Mutational analysis of a nanobody against Immunity protein 8

The nanobody (VHH) covered a surface of helices and loops on Immunity protein 8 from Pasteurellaceae, where exposed nonpolar side chains lay alongside acidic ones. All structures described here were computed models, and all binding outcomes were predicted from them rather than measured.

Target sequence: MRAELKFIDFNGNIATKEDAQLLMCNPEYYLPLCLAIGEKDVDGSDYFYVDVYSLEYIEKKKVFLGSKSIVCSLDDFDELENQIREIISSIEGNFWEDILKILRELFRWEYEDHKFLEMP

Starting binder sequence: QVQLVETGGGLVQPGGSLKLSCAASGSISSFNMMGWYRQAPGKQRELVATMFISGKTKSEDSVKGRFTISRDNAKNTVYLQMNSLKPEDTAVYYCNAATYDGGRLEYWGQGTQVTVSS

Predicted starting complex, target first:
Amino acid sequence: MRAELKFIDFNGNIATKEDAQLLMCNPEYYLPLCLAIGEKDVDGSDYFYVDVYSLEYIEKKKVFLGSKSIVCSLDDFDELENQIREIISSIEGNFWEDILKILRELFRWEYEDHKFLEMP
Amino acid sequence: QVQLVETGGGLVQPGGSLKLSCAASGSISSFNMMGWYRQAPGKQRELVATMFISGKTKSEDSVKGRFTISRDNAKNTVYLQMNSLKPEDTAVYYCNAATYDGGRLEYWGQGTQVTVSS
Repeated sequence: MRAELKFIDFNGNIATKEDAQLLMCNPEYYLPLCLAIGEKDVDGSDYFYVDVYSLEYIEKKKVFLGSKSIVCSLDDFDELENQIREIISSIEGNFWEDILKILRELFRWEYEDHKFLEMP
Repeated sequence: QVQLVETGGGLVQPGGSLKLSCAASGSISSFNMMGWYRQAPGKQRELVATMFISGKTKSEDSVKGRFTISRDNAKNTVYLQMNSLKPEDTAVYYCNAATYDGGRLEYWGQGTQVTVSS
């Protein structure tokens, strides 16, 4: 079983890929992404969130405590998307739960703070 | 305040060449994207070519190989070199510039007429 990026969606003031491209041309940017990730060649996905920071953004903060984030020196959104797609496509497991464990280390799962009530 | 001023339009015979220029002035010193759209009579405005400050370009298939977009960032100016002009290139050509600063900021010029006829 292999993970697959189905599409990237946007939140906040970024509404489209064209807006993301315009933003990434700034030396300093912050780009939150919503990644739709599911099983390769199977319909369906969960949402995962990652924050993309430009290198200059990080340099200006001087100290950066990162979690579920990408530090990016690119100004081309298509190239960033391709790099993210390659990383995700390299994730394998016997079951979805194995893949999900890896994904939750890299990205913030949409259900990350959800508690499933289960009585022992 | 931002102004985009197009120059270089005019009347030219088929097969001829024109170079359009668009200089940006005002409160924004640099644009992440500058480019050209055109609108022929009875048609919708369509993309001709755009250039991002990174050097990345996009152009419509019908103009590839004939039109070349370039920028002079020091002059905040975008150019469109139009070669092998055809009657179907006849349109009003509009300069477009955009950037991102807390949101999309986008500006348009007044347009310049390009007429290709025998």

Residues were numbered sequentially along each chain, not by an antibody scheme. In the starting model, CDR1 of the binder met target L22, C25 and N26; CDR2 met target Q21, C25, D76 and D78; and CDR3 covered the target around I14, D19, L22 and L23. Each mutant was made from, and compared with, the best design so far, termed the baseline.

(1) I53E was evaluated in CDR2, and this mutant was predicted to bind far more weakly than the baseline. Binder I53 had rested against target C25, whereas the glutamate mutant could not be placed reliably. A carboxylate was probably ill suited to a nonpolar contact on an already acidic surface. The starting design remained the baseline.

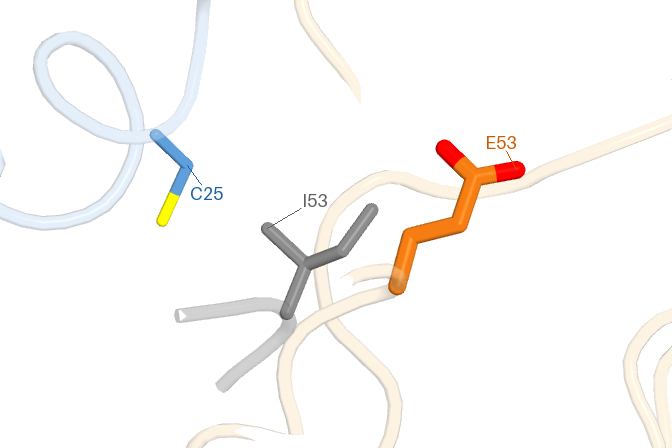
Close-up of I53E beside target C25, with the old side chain in gray, the new one in orange and the target in blue. Each close-up shows one of several predicted models, with close polar atoms joined by dashes; some don't hold up in repeat predictions, and the text doesn't count them.

(2) With N32E in CDR1, engagement of the target was expected to be severely impaired. Binder N32 had touched target C25 and hydrogen-bonded to target N26 and the L22 backbone. The mutant gave no dependable binding geometry, perhaps because glutamate added negative charge and could not donate hydrogen bonds as the amide could. N32 was kept.

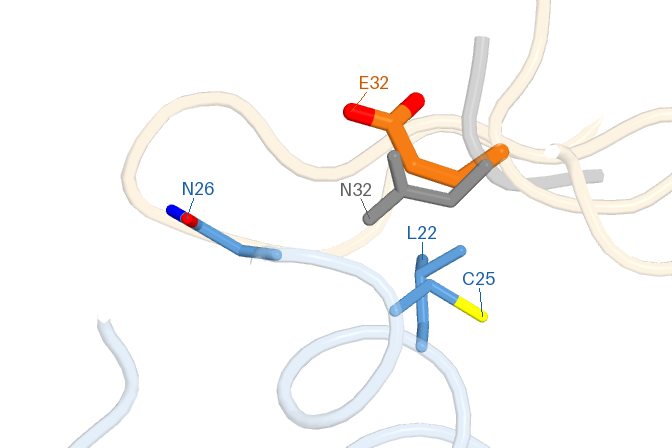
N32E is shown with target L22, C25 and N26.

(3) Y100E, in CDR3, greatly weakened predicted binding. Binder Y100 had lain across target I14, D19, L22 and L23, hydrogen-bonding to the backbone of target N13 and, through its own backbone, to target N26. The mutant's position on the target was uncertain. Glutamate presumably covered the nonpolar patch poorly and was repelled by D19, and the mutation was discarded.

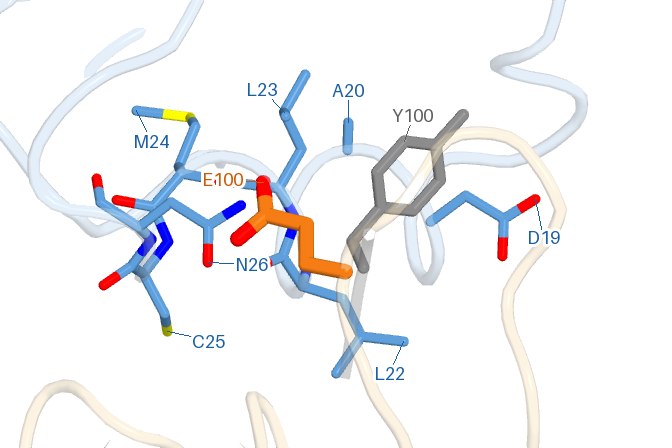
Y100E is laid onto the earlier design's pose, near target D19, L22, L23 and N26.

(4) Carrying I53V, the binder was predicted to bind much like the baseline. Valine, one carbon smaller than isoleucine, only grazed target C25. The looser contact had little apparent cost, suggesting that a compact nonpolar residue was adequate at this CDR2 position. The baseline was unchanged.

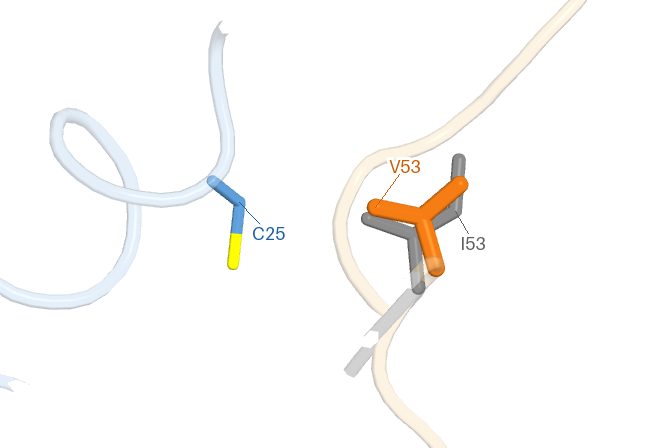
I53V is shown beside target C25.

(5) On evaluation, the CDR2 mutant K56Y had weaker computed binding than the baseline. Binder K56 had leaned on target D76 and formed salt bridges with D76 and D78. Tyrosine preserved the packing against D76 but could not pair with the carboxylates, which suggested that the positive charge mattered. K56 was retained.

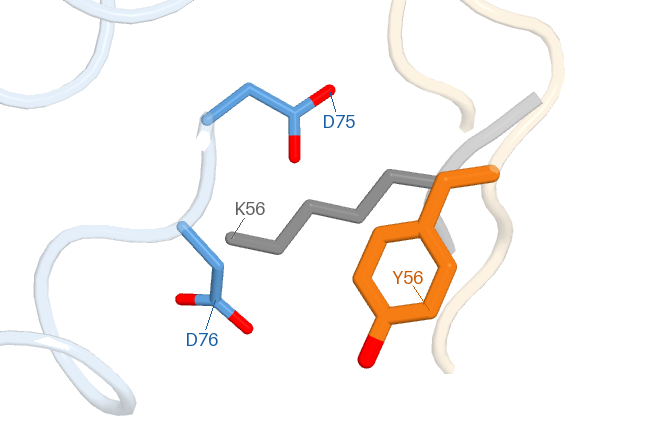
K56Y is shown near target D75 and D76, with the old binder laid onto the new pose.

(6) When the binder took on I53P, its modeled engagement was enhanced. Proline packed against target C25, as isoleucine had, but the CDR1 contacts changed. Binder F31 reached target P27 and binder M33 reached target Q21 and L22, while binder N32 lost its hydrogen bonds and its contact with target C25. Proline restricts the backbone and may have shaped CDR2 so that the binder sat with better nonpolar packing. This mutant became the baseline.

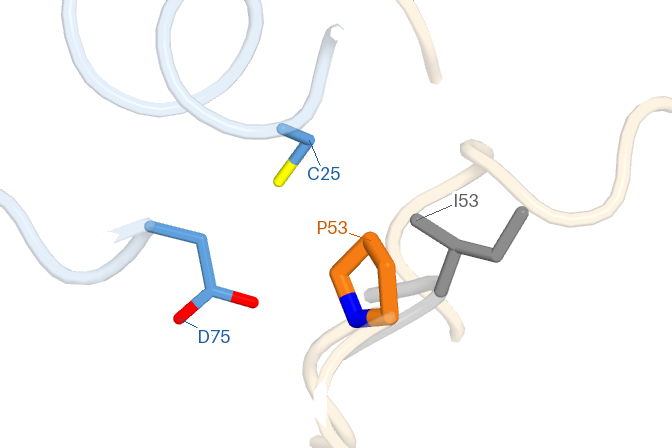
I53P is shown with target C25 and D75.

(7) P53D sharply weakened predicted binding to the target. Binder P53 had sat against target C25, and with aspartate no trustworthy complex emerged. The result echoed that of glutamate and was consistent with repulsion by nearby target D75, possibly compounded by the loss of proline's rigidity. Proline was kept.

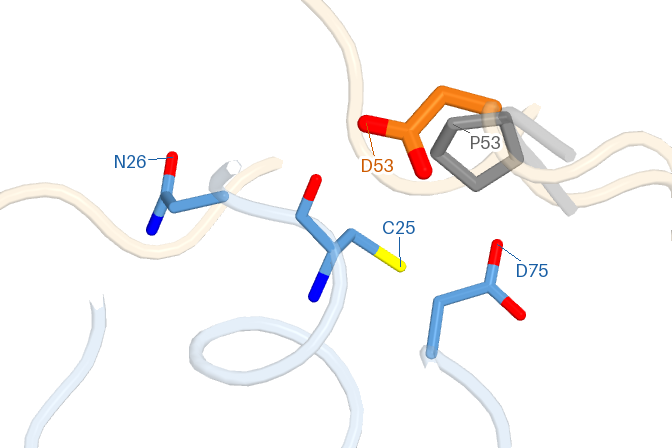
P53D is laid onto the earlier design's pose, near target C25, N26 and D75.

(8) Carrying F52L in CDR2, the binder was predicted to bind better than the baseline. Binder F52 by then contacted target Q21, D75 and D76, and leucine kept only D75 and D76. No new contact explained the gain, although a smaller aliphatic side chain may have fitted this target loop more easily than the ring. F52L was carried forward with I53P.

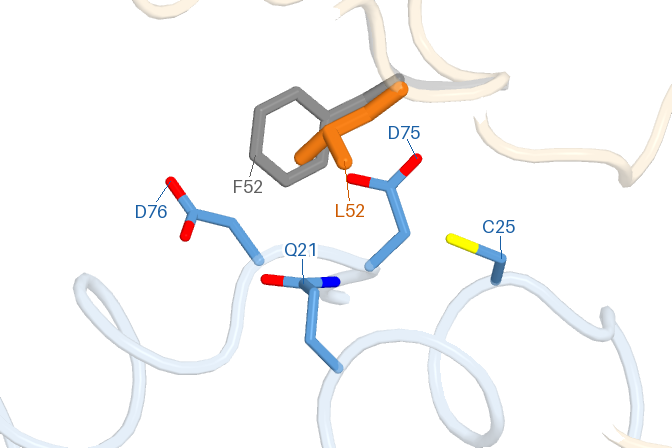
F52L is shown with target Q21, C25, D75 and D76.

(9) Y100W was evaluated, and this mutant was predicted to bind about as strongly as the baseline. Tryptophan retained the packing against target I14, D19, L22 and L23 and the backbone hydrogen bond to target N26, and also reached target N13. Tyrosine apparently covered the useful part of the patch already, and it stayed in the baseline.

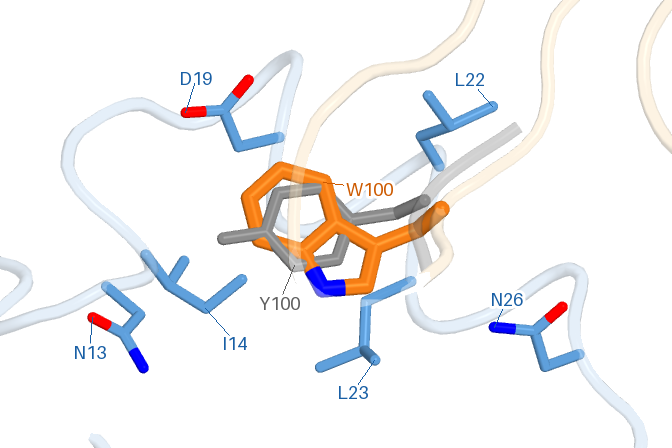
Y100W is shown with target N13, I14, D19, L22, L23 and N26.

(10) With S54A in CDR2, engagement was expected to be greatly impaired. Binder S54 had hydrogen-bonded to target D75 through its hydroxyl and its backbone, and alanine kept only the backbone bond. Elsewhere, binder N32 regained its bond to the backbone of target L22, and binder Y100 lost contact with target D19. The hydroxyl, a good partner for a carboxylate, probably helped anchor CDR2. Serine was retained.

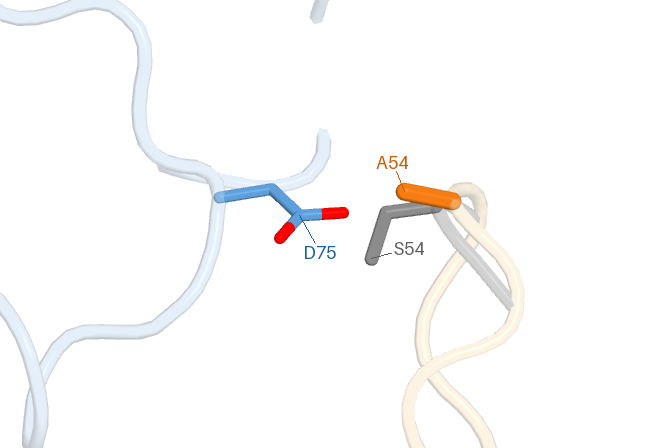
S54A is shown beside target D75.

(11) L52I left predicted binding essentially unchanged. Isoleucine lay against target D75 and D76, like leucine, and additionally met target C25. The isomers have similar volume and hydrophobicity and seemed to fill this space equally well, with no evident benefit from the added contact. The baseline kept leucine.

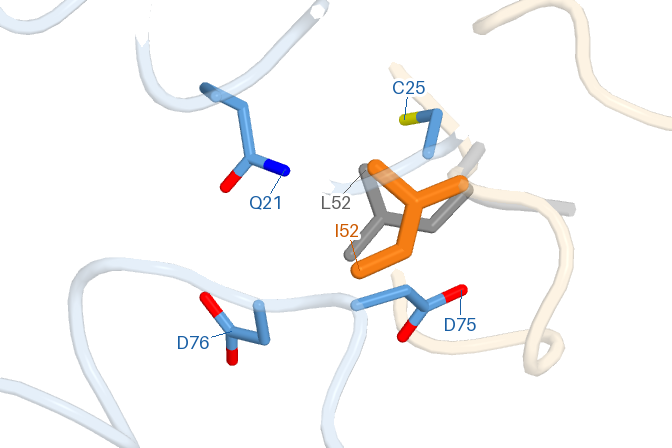
L52I is shown with target Q21, C25, D75 and D76.

(12) Carrying P53Y, the binder was computed to bind far worse than the baseline. Unlike proline, tyrosine made no persistent contact with the target, although binder L52 now touched target C25. The aromatic ring was probably too large for a site that had accepted proline, valine and isoleucine, and the backbone restraint was also gone. The mutation was dropped.

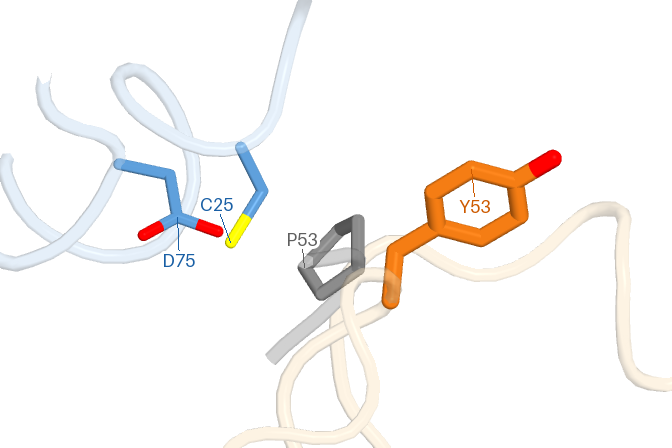
P53Y is shown with target C25 and D75.

(13) On evaluation, Y100L roughly matched the baseline in predicted binding. Leucine still packed against target L22 and L23, but gave up the contacts with target I14 and D19 and the backbone hydrogen bond to target N26. Taken with the tryptophan and glutamate mutants, this suggested that the main role of binder position 100 was to cover the target's leucines with nonpolar surface. Y100 remained.

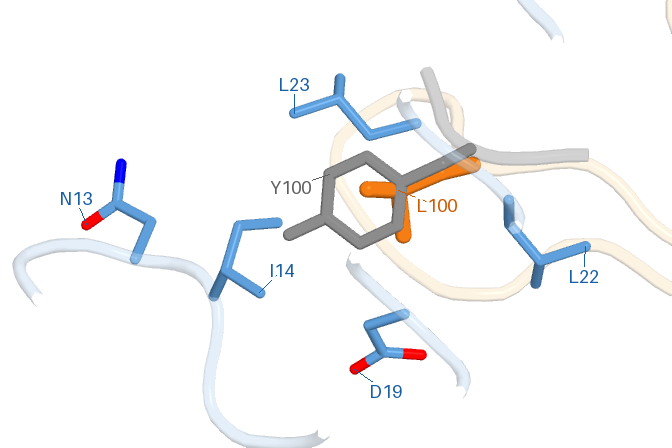
Y100L is shown with target N13, I14, D19, L22 and L23.

(14) When the binder took on A98K in CDR3, its modeled engagement was largely preserved. Alanine and lysine each contacted target L22. The hydrocarbon portion of lysine could plausibly stand in for the methyl group, while its charged tip found no salt bridge. The mutation was not adopted.

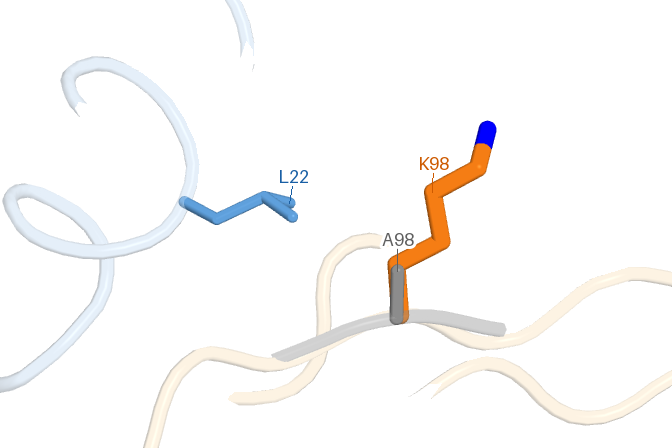
A98K is shown beside target L22.

(15) L52S weakened predicted binding. Leucine had packed against target D75 and D76, whereas serine only brushed target C25 and D75. Binder S54 lost its backbone hydrogen bond to D75 and binder K56 its salt bridge to D76, although binder F31 gained contact with target N26. Nonpolar bulk at position 52 thus appeared to support the neighboring polar interactions of CDR2. Leucine was kept.

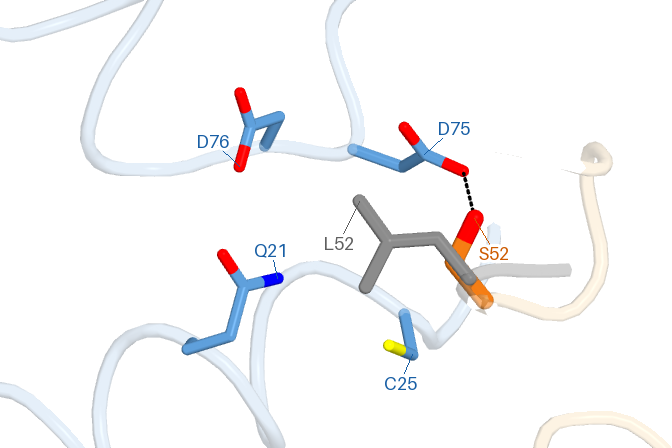
L52S is shown with target Q21, C25, D75 and D76.

(16) Carrying K58L in CDR2, the binder was predicted to bind much worse than the baseline. Binder K58 had formed salt bridges with target D76 and D78, and the leucine mutant did not settle into a credible binding orientation. Charge pairing with this acidic stretch probably helped hold the nanobody in place. K58 was retained.

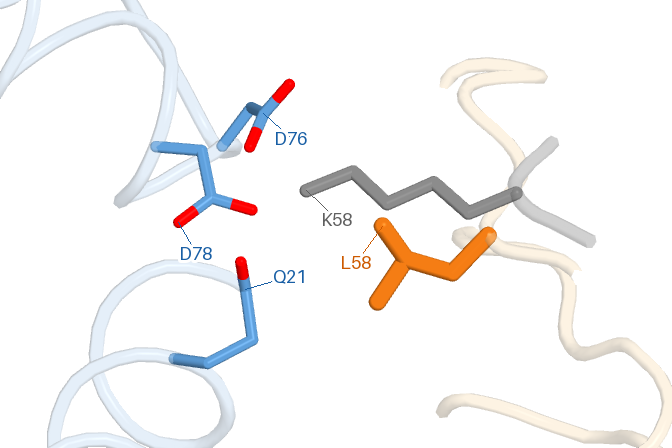
K58L is laid onto the earlier design's pose, near target Q21, D76 and D78.

(17) R104K was evaluated in CDR3, and its computed binding was about as strong as the baseline's. Lysine kept the contact with target L22 but paired with target E18 instead of D19, and binder K58 gained a hydrogen bond to target Q21. The adjacent acidic residues apparently offered a partner to either basic side chain. The baseline kept arginine.

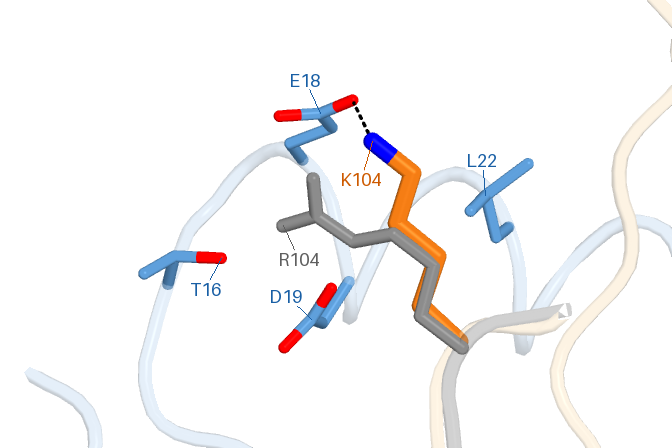
R104K is shown with target T16, E18, D19 and L22.

(18) With P53D, now made in the baseline containing L52, engagement was again expected to be severely impaired. In place of the complex in which proline met target C25, no reliable arrangement was found. The neighboring leucine evidently did not make an acidic residue acceptable here, and the mutation was discarded.

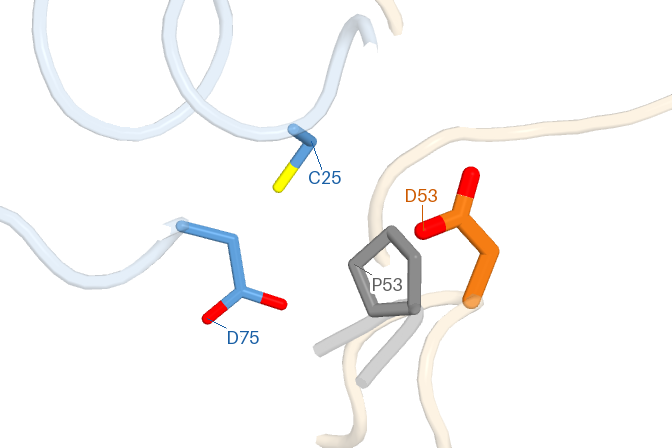
P53D is shown with target C25 and D75.

The best design overall was mutant 8, which carried F52L and I53P. It was predicted to bind far better than the starting design, although confidence in its modeled interface was only moderate.

Final binder sequence: QVQLVETGGGLVQPGGSLKLSCAASGSISSFNMMGWYRQAPGKQRELVATMLPSGKTKSEDSVKGRFTISRDNAKNTVYLQMNSLKPEDTAVYYCNAATYDGGRLEYWGQGTQVTVSS

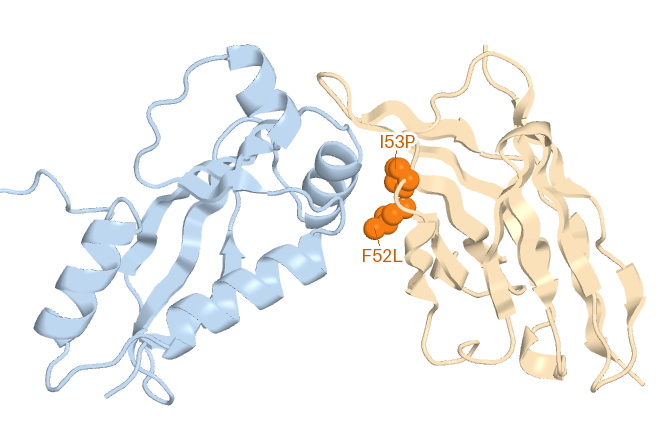
The whole final complex is shown with the target in pale blue, the binder in pale orange and the side chains that differ from the start as orange spheres.

Overall, the predictions favored a binder whose CDR2 closely matched target C25 and the acidic stretch from D75 to E79. They favored leucine or isoleucine at binder position 52, over phenylalanine or serine, and proline at position 53 against target C25. They also favored the hydroxyl of binder S54 for target D75, and positive charges at binder K56 and K58, which in the final model paired with target D76 and, respectively, E79 and D78.

Around target L22 and L23 the predictions were more permissive. Tyrosine, tryptophan or leucine served at binder position 100, alanine or lysine at 98, and arginine or lysine at 104. Binder F31 and M33 added nonpolar contacts with target P27 and L22, although their contributions were not tested. The predictions argued against acidic residues at binder positions 32, 53 and 100, a bulky ring at 53, and removal of the hydroxyl at 54 or the positive charge at 56 or 58.